Side-chain changes in an antibody Fv designed against a DUF4304 protein

The target was a DUF4304 domain-containing protein from Bacteroidota: MTNQEFKEELDRLLKPHGFKKKGNKWTAETEELEKVIYLQKSDYSNRYYLNYGYNFKDLDYKEVSMHIWNRLGSKKRKERKLIFDTLDLTNSMDKTVRNRNTEYFVNDLLLPVINSINTKTDIVKHLESRSHLNNVFLPVKKHLNLENAENTNYNTTYKQYGLRALCKGLCNFMKSAKSF

The starting Fv, numbered sequentially along each of its heavy and light chains, was: VH: DVQLQESGPSLVKPSQTLSLTCSVTGDSIGTGFWSWIRKFPGNRLEYMGYVLYTGITSYNPSLKSRISITRDTSKNQYYLDLNSVTTEDTATYYCANYSFDYWGQGTLVTVSA VL: DIVLTQSPATLSVTPGNSVSLSCRASQSINKVLHWYQQKSHESPRLLIKAADTLESGIPSRFSGSGSGTDFTLSINSVETEDFGMYFCQQSYSSLRTFGGGTKLEIK

All structures, and the effect of every change, were inferred by computational prediction rather than measured.

(1) For light R96→A, the model predicted severely impaired binding relative to the starting design. In CDR-L3, the arginine had formed a salt bridge with target D108, an acidic residue on a helix. Alanine has neither the charge nor the reach for that pairing, which may be why the variant could not be placed reliably on the target.

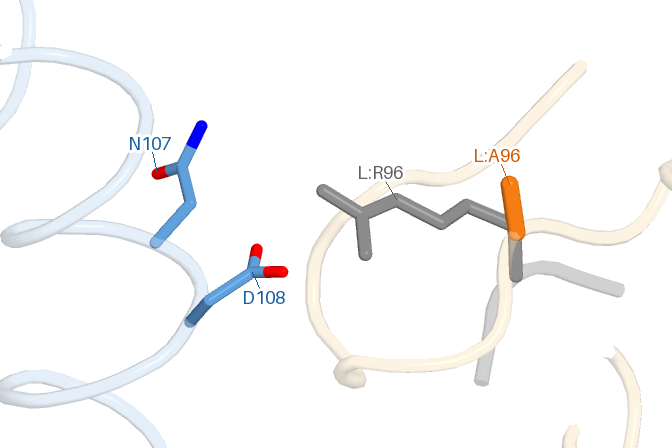
Light R96→A beside target N107 and D108, with the old side chain in gray, the new one in orange and target residues in blue. The close-ups each come from a single predicted structure, whose polar contacts are dashed; the text follows the consensus of the predictions, so the two can differ.

(2) With light R96→Y installed, the Fv was predicted to be a far inferior binder. Tyrosine offered bulk and a hydroxyl in place of the salt bridge to target D108, but no dependable complex emerged. A large polar side chain was apparently no substitute for a positive one.

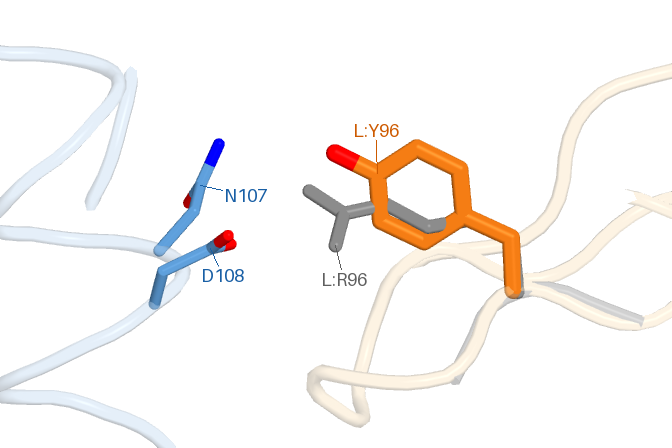
Light R96→Y, laid onto the earlier design's pose, near target N107 and D108.

(3) Computed scoring of light V32→T placed it far below the running best, still the starting design. This CDR-L1 valine had rested against P16 and H17 in a target loop. Threonine has nearly the same shape but exchanges a methyl for a hydroxyl, suggesting that the contact needed a nonpolar surface, although the variant's own contacts were uncertain.

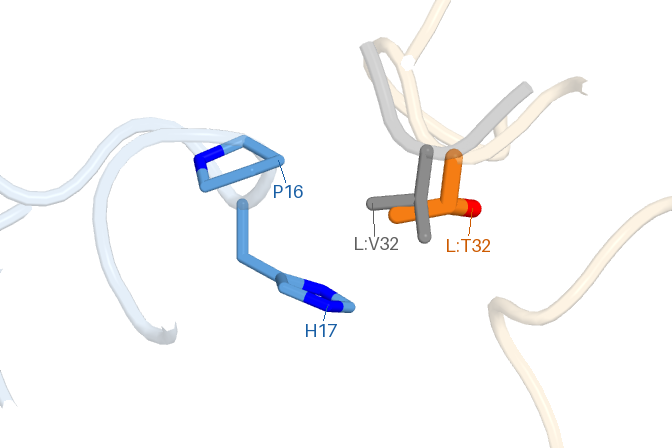
Light V32→T beside target P16 and H17.

(4) Model output for light R96→W indicated greatly impaired binding. The arginine that had paired with target D108 gave way to a broad, neutral ring, and the Fv had no well-defined position. As with alanine and tyrosine, the missing charge was the likeliest cause.

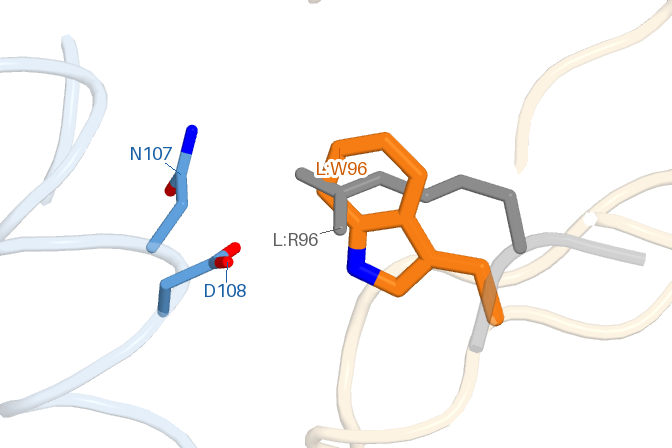
Light R96→W with target N107 and D108.

(5) Carrying light S94→D, the Fv was expected to bind much more poorly. The CDR-L3 serine had only grazed target P112, so there was little contact to lose. No trustworthy arrangement was found for the aspartate, but repulsion from nearby target D108 was a plausible explanation.

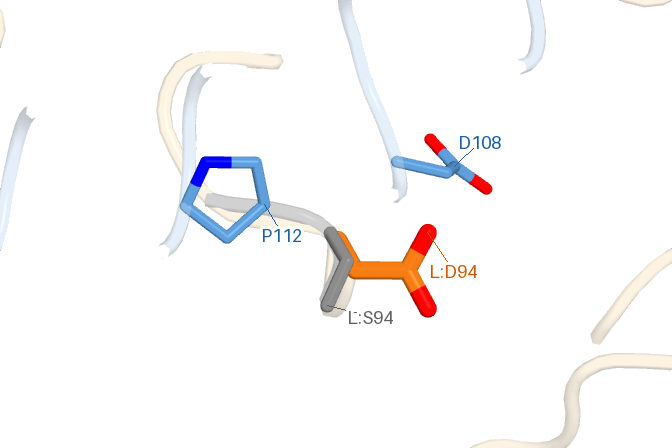
Light S94→D, superposed on the earlier design's pose, with target D108 and P112.

(6) The prediction for heavy T54→E put it well beneath the running best. This CDR-H2 threonine had lain at the edge of contact with target K78 and L82. Glutamate might have been expected to pair with the lysine, yet no credible complex resulted, and the earlier contacts did not explain the loss.

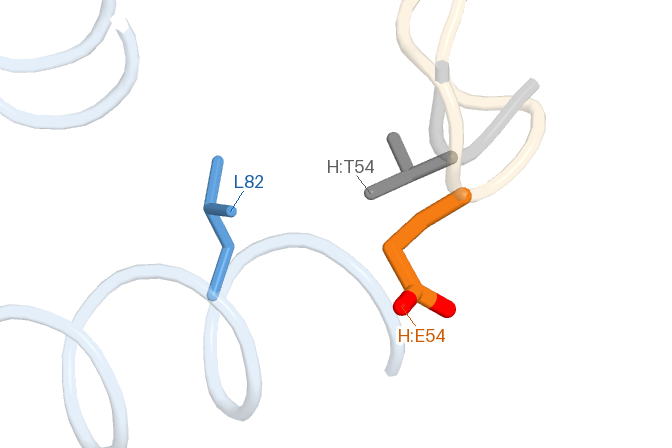
Heavy T54→E next to target L82.

(7) Modelling of heavy D27→H pointed to sharply impaired binding. The CDR-H1 aspartate had made a salt bridge with target R100, whereas the histidine variant could not be positioned with confidence. Histidine is mostly neutral, so the loss of charge pairing was probably responsible.

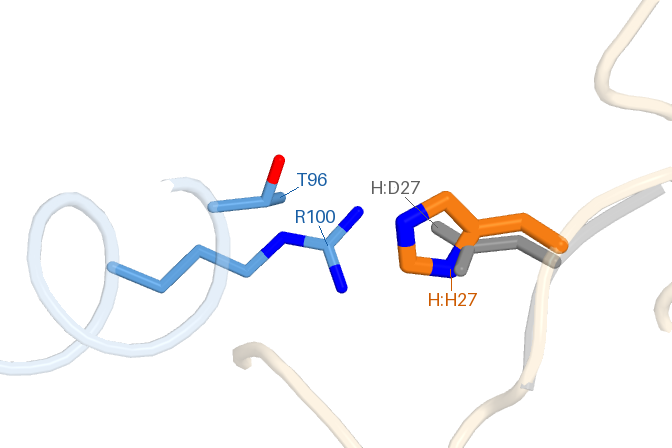
Heavy D27→H, laid onto the earlier design's pose, near target T96 and R100.

(8) With heavy L52→Y in place, the predicted binder was markedly inferior. The CDR-H2 leucine had packed against the ring of target Y104, and the variant gave no reliable geometry. Either the bulk of tyrosine or its hydroxyl could have disturbed this contact; this variant alone could not distinguish them.

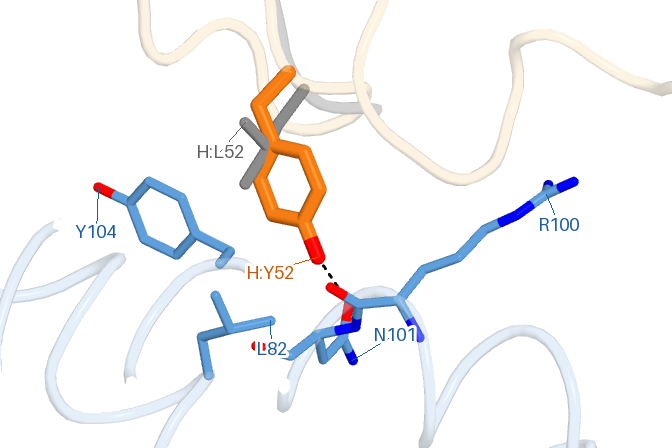
Heavy L52→Y among target L82, R100, N101 and Y104.

(9) Heavy L52→D was computed to rank far below the running best. Its mode of binding was unresolved, but aspartate would have put a charge where leucine had covered target Y104. Stripping water from a carboxylate is costly, which suggested that this site favored a nonpolar side chain.

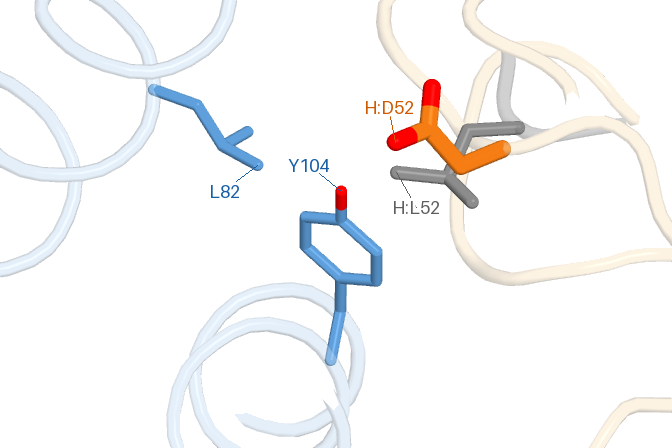
Heavy L52→D, superposed on the earlier design's pose, with target L82 and Y104.

(10) For light S94→R, the model predicted improved binding. Where serine had merely brushed target P112, arginine formed a salt bridge with target D108, and light Y92 gained packing against target H17. Given the opposite result with aspartate, the position appeared to reward a charge complementary to target D108. This variant became the running best.

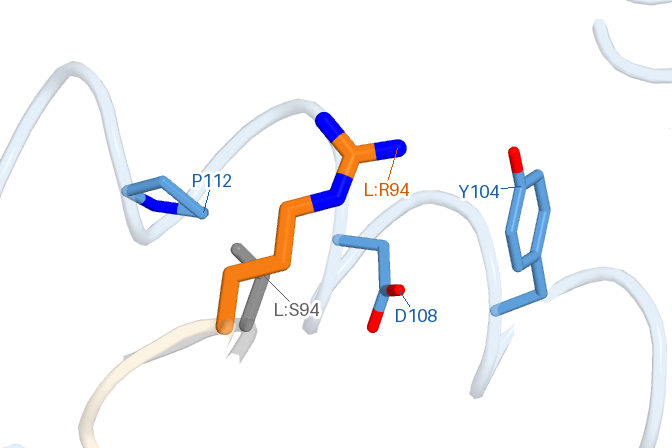
Light S94→R with target Y104, D108 and P112.

(11) With light V32→T installed, now alongside light R94, the Fv was again predicted to be far inferior. Valine's packing against target P16 and H17 gave way to an uncertain placement. The added salt bridge evidently did not offset a polar group at this loop.

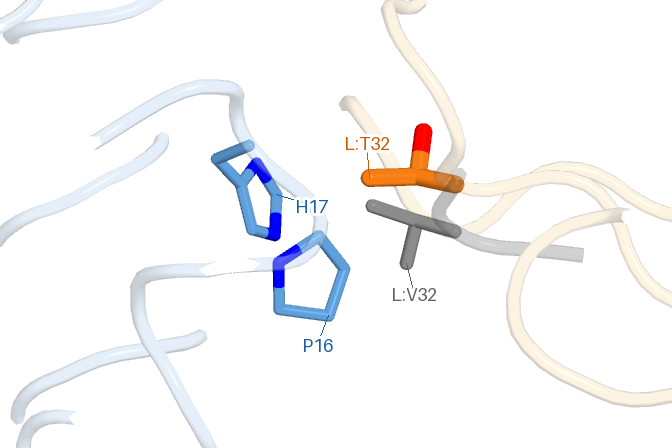
Light V32→T near target P16 and H17.

(12) Computed scoring of light Y92→F placed it about level with the running best. In CDR-L3, phenylalanine lay against target H17 and N115 just as tyrosine had, implying that the ring made the contact and the hydroxyl added little. Tyrosine was retained.

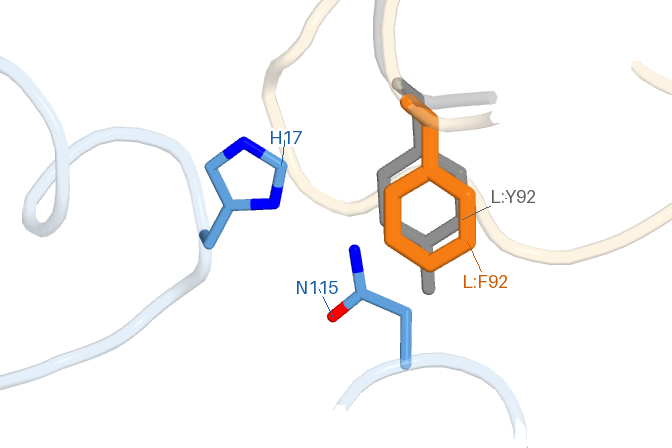
Light Y92→F beside target H17 and N115.

(13) Model output for light R96→I indicated heavily impaired binding. Isoleucine could not reproduce the salt bridge to target D108, and no convincing complex was obtained. Although light R94 had also paired with that aspartate, it apparently could not compensate for an uncharged residue at light position 96.

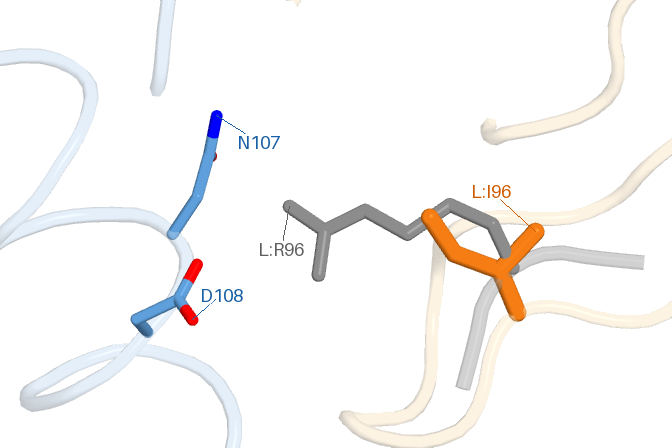
Light R96→I near target N107 and D108.

(14) Bearing light N30→V, the Fv was predicted to be a superior binder. The CDR-L1 asparagine had packed against target H17 and hydrogen-bonded to its backbone; valine kept only the packing. Light Y92 left target H17 and gained a backbone hydrogen bond to target N115, while heavy F33 lost contact with target R100 and heavy Y98 lost its hydrogen bond to target D108. A nonpolar neighbor may have suited the target loop, but these mixed shifts did not clearly explain the gain. The change was carried forward with light R94.

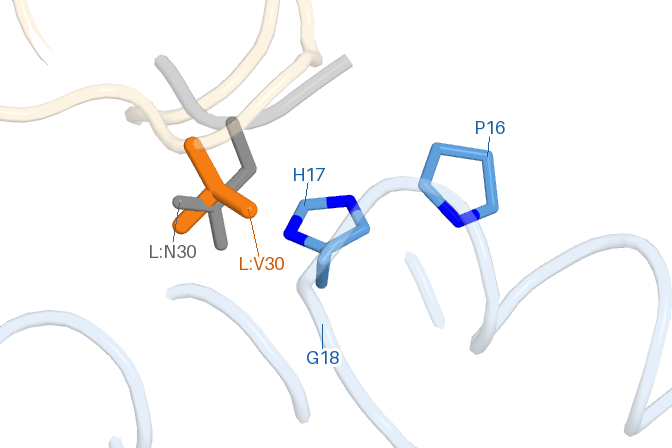
Light N30→V with target P16, H17 and G18.

(15) The prediction for heavy L52→F left it roughly even with the running best. Phenylalanine kept leucine's contact with target Y104 and also reached target R100. Heavy F33 gained packing against target E103 and heavy I56 shifted from target E79 to Y104, but heavy Y50 lost contact with target Y104 and light R96 lost its salt bridge to target D108. Gains and losses seemingly cancelled, so that bridge alone may not account for the need for light R96. Tolerance of this ring also implicated the hydroxyl, more than bulk, in the earlier tyrosine result. Leucine was kept.

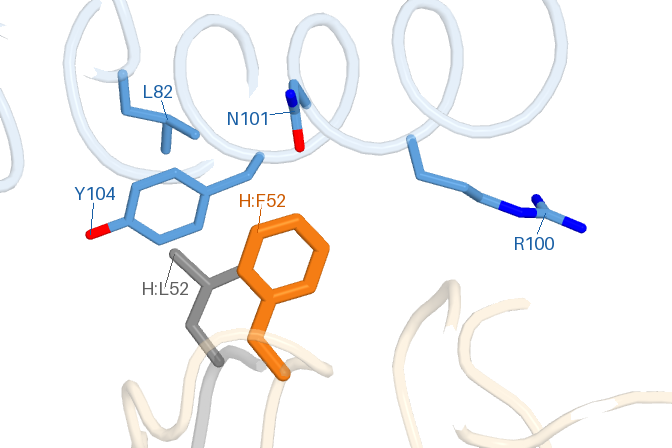
Heavy L52→F among target L82, R100, N101 and Y104.

(16) Modelling of heavy F33→H indicated improved binding. The CDR-H1 phenylalanine had leaned on target Y104, whereas histidine packed against target R100 and hydrogen-bonded to target N101. Heavy T31 gained a backbone hydrogen bond to target R100, heavy Y53 met target V97, and heavy Y98 met target Y104. The smaller, polar ring probably matched this polar stretch of helix better and let its neighbors settle closer. The change joined the running best.

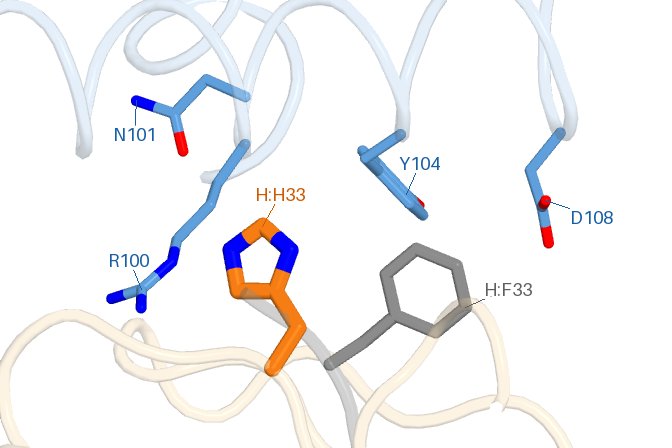
Heavy F33→H with target R100, N101, Y104 and D108.

(17) Heavy I56→P was computed to fall far below the running best. The CDR-H2 isoleucine had lain against target K78 and E79, and the proline variant had no dependable placement. Proline may have removed that packing, distorted the loop by restricting its backbone, or both. Isoleucine stayed.

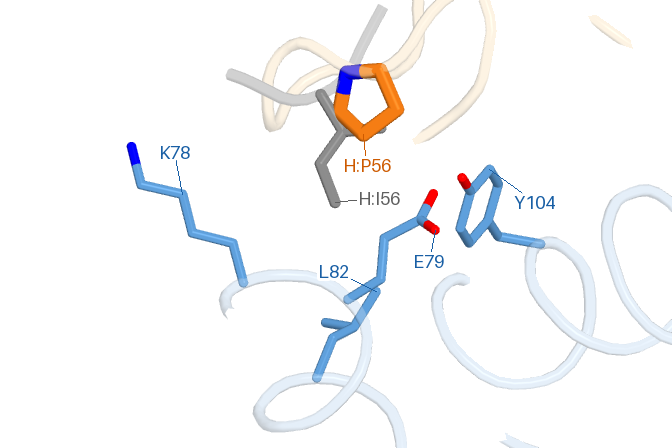
Heavy I56→P near target K78, E79, L82 and Y104.

The best design overall combined light S94→R, light N30→V and heavy F33→H. It was predicted to bind far better than the starting design, with moderate confidence in its modelled interface.

Its sequence was: VH: DVQLQESGPSLVKPSQTLSLTCSVTGDSIGTGHWSWIRKFPGNRLEYMGYVLYTGITSYNPSLKSRISITRDTSKNQYYLDLNSVTTEDTATYYCANYSFDYWGQGTLVTVSA VL: DIVLTQSPATLSVTPGNSVSLSCRASQSIVKVLHWYQQKSHESPRLLIKAADTLESGIPSRFSGSGSGTDFTLSINSVETEDFGMYFCQQSYSRLRTFGGGTKLEIK

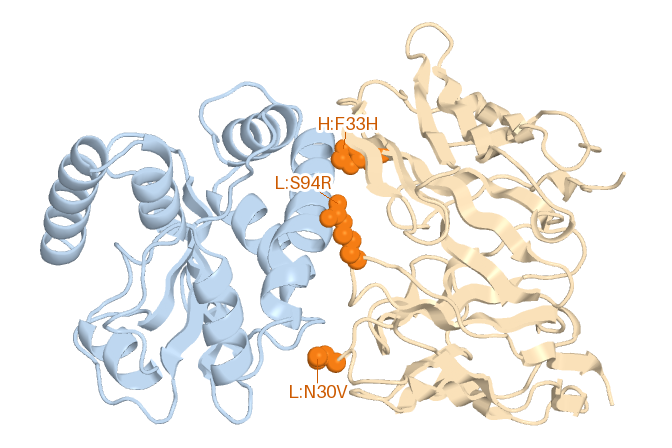
The whole final complex, with the target in pale blue, the binder in pale orange and side chains that differ from the start as orange spheres.

Taken together, the predictions favored complementary charges along the target's helical surface: arginines at light 94 and 96 facing target D108, and aspartate at heavy 27 facing target R100. They favored a small hydrogen-bonding ring, histidine, at heavy 33 beside target N101, a nonpolar leucine or phenylalanine at heavy 52 against target Y104, and isoleucine at heavy 56. At the target loop bearing P16 and H17, valine was preferred at light 30 and 32, while tyrosine and phenylalanine served about equally at light 92 near target N115.

The predictions disfavored uncharged replacements at light 96 or heavy 27, acidic residues at light 94 or heavy 54, polar groups at light 32 or heavy 52, and proline at heavy 56.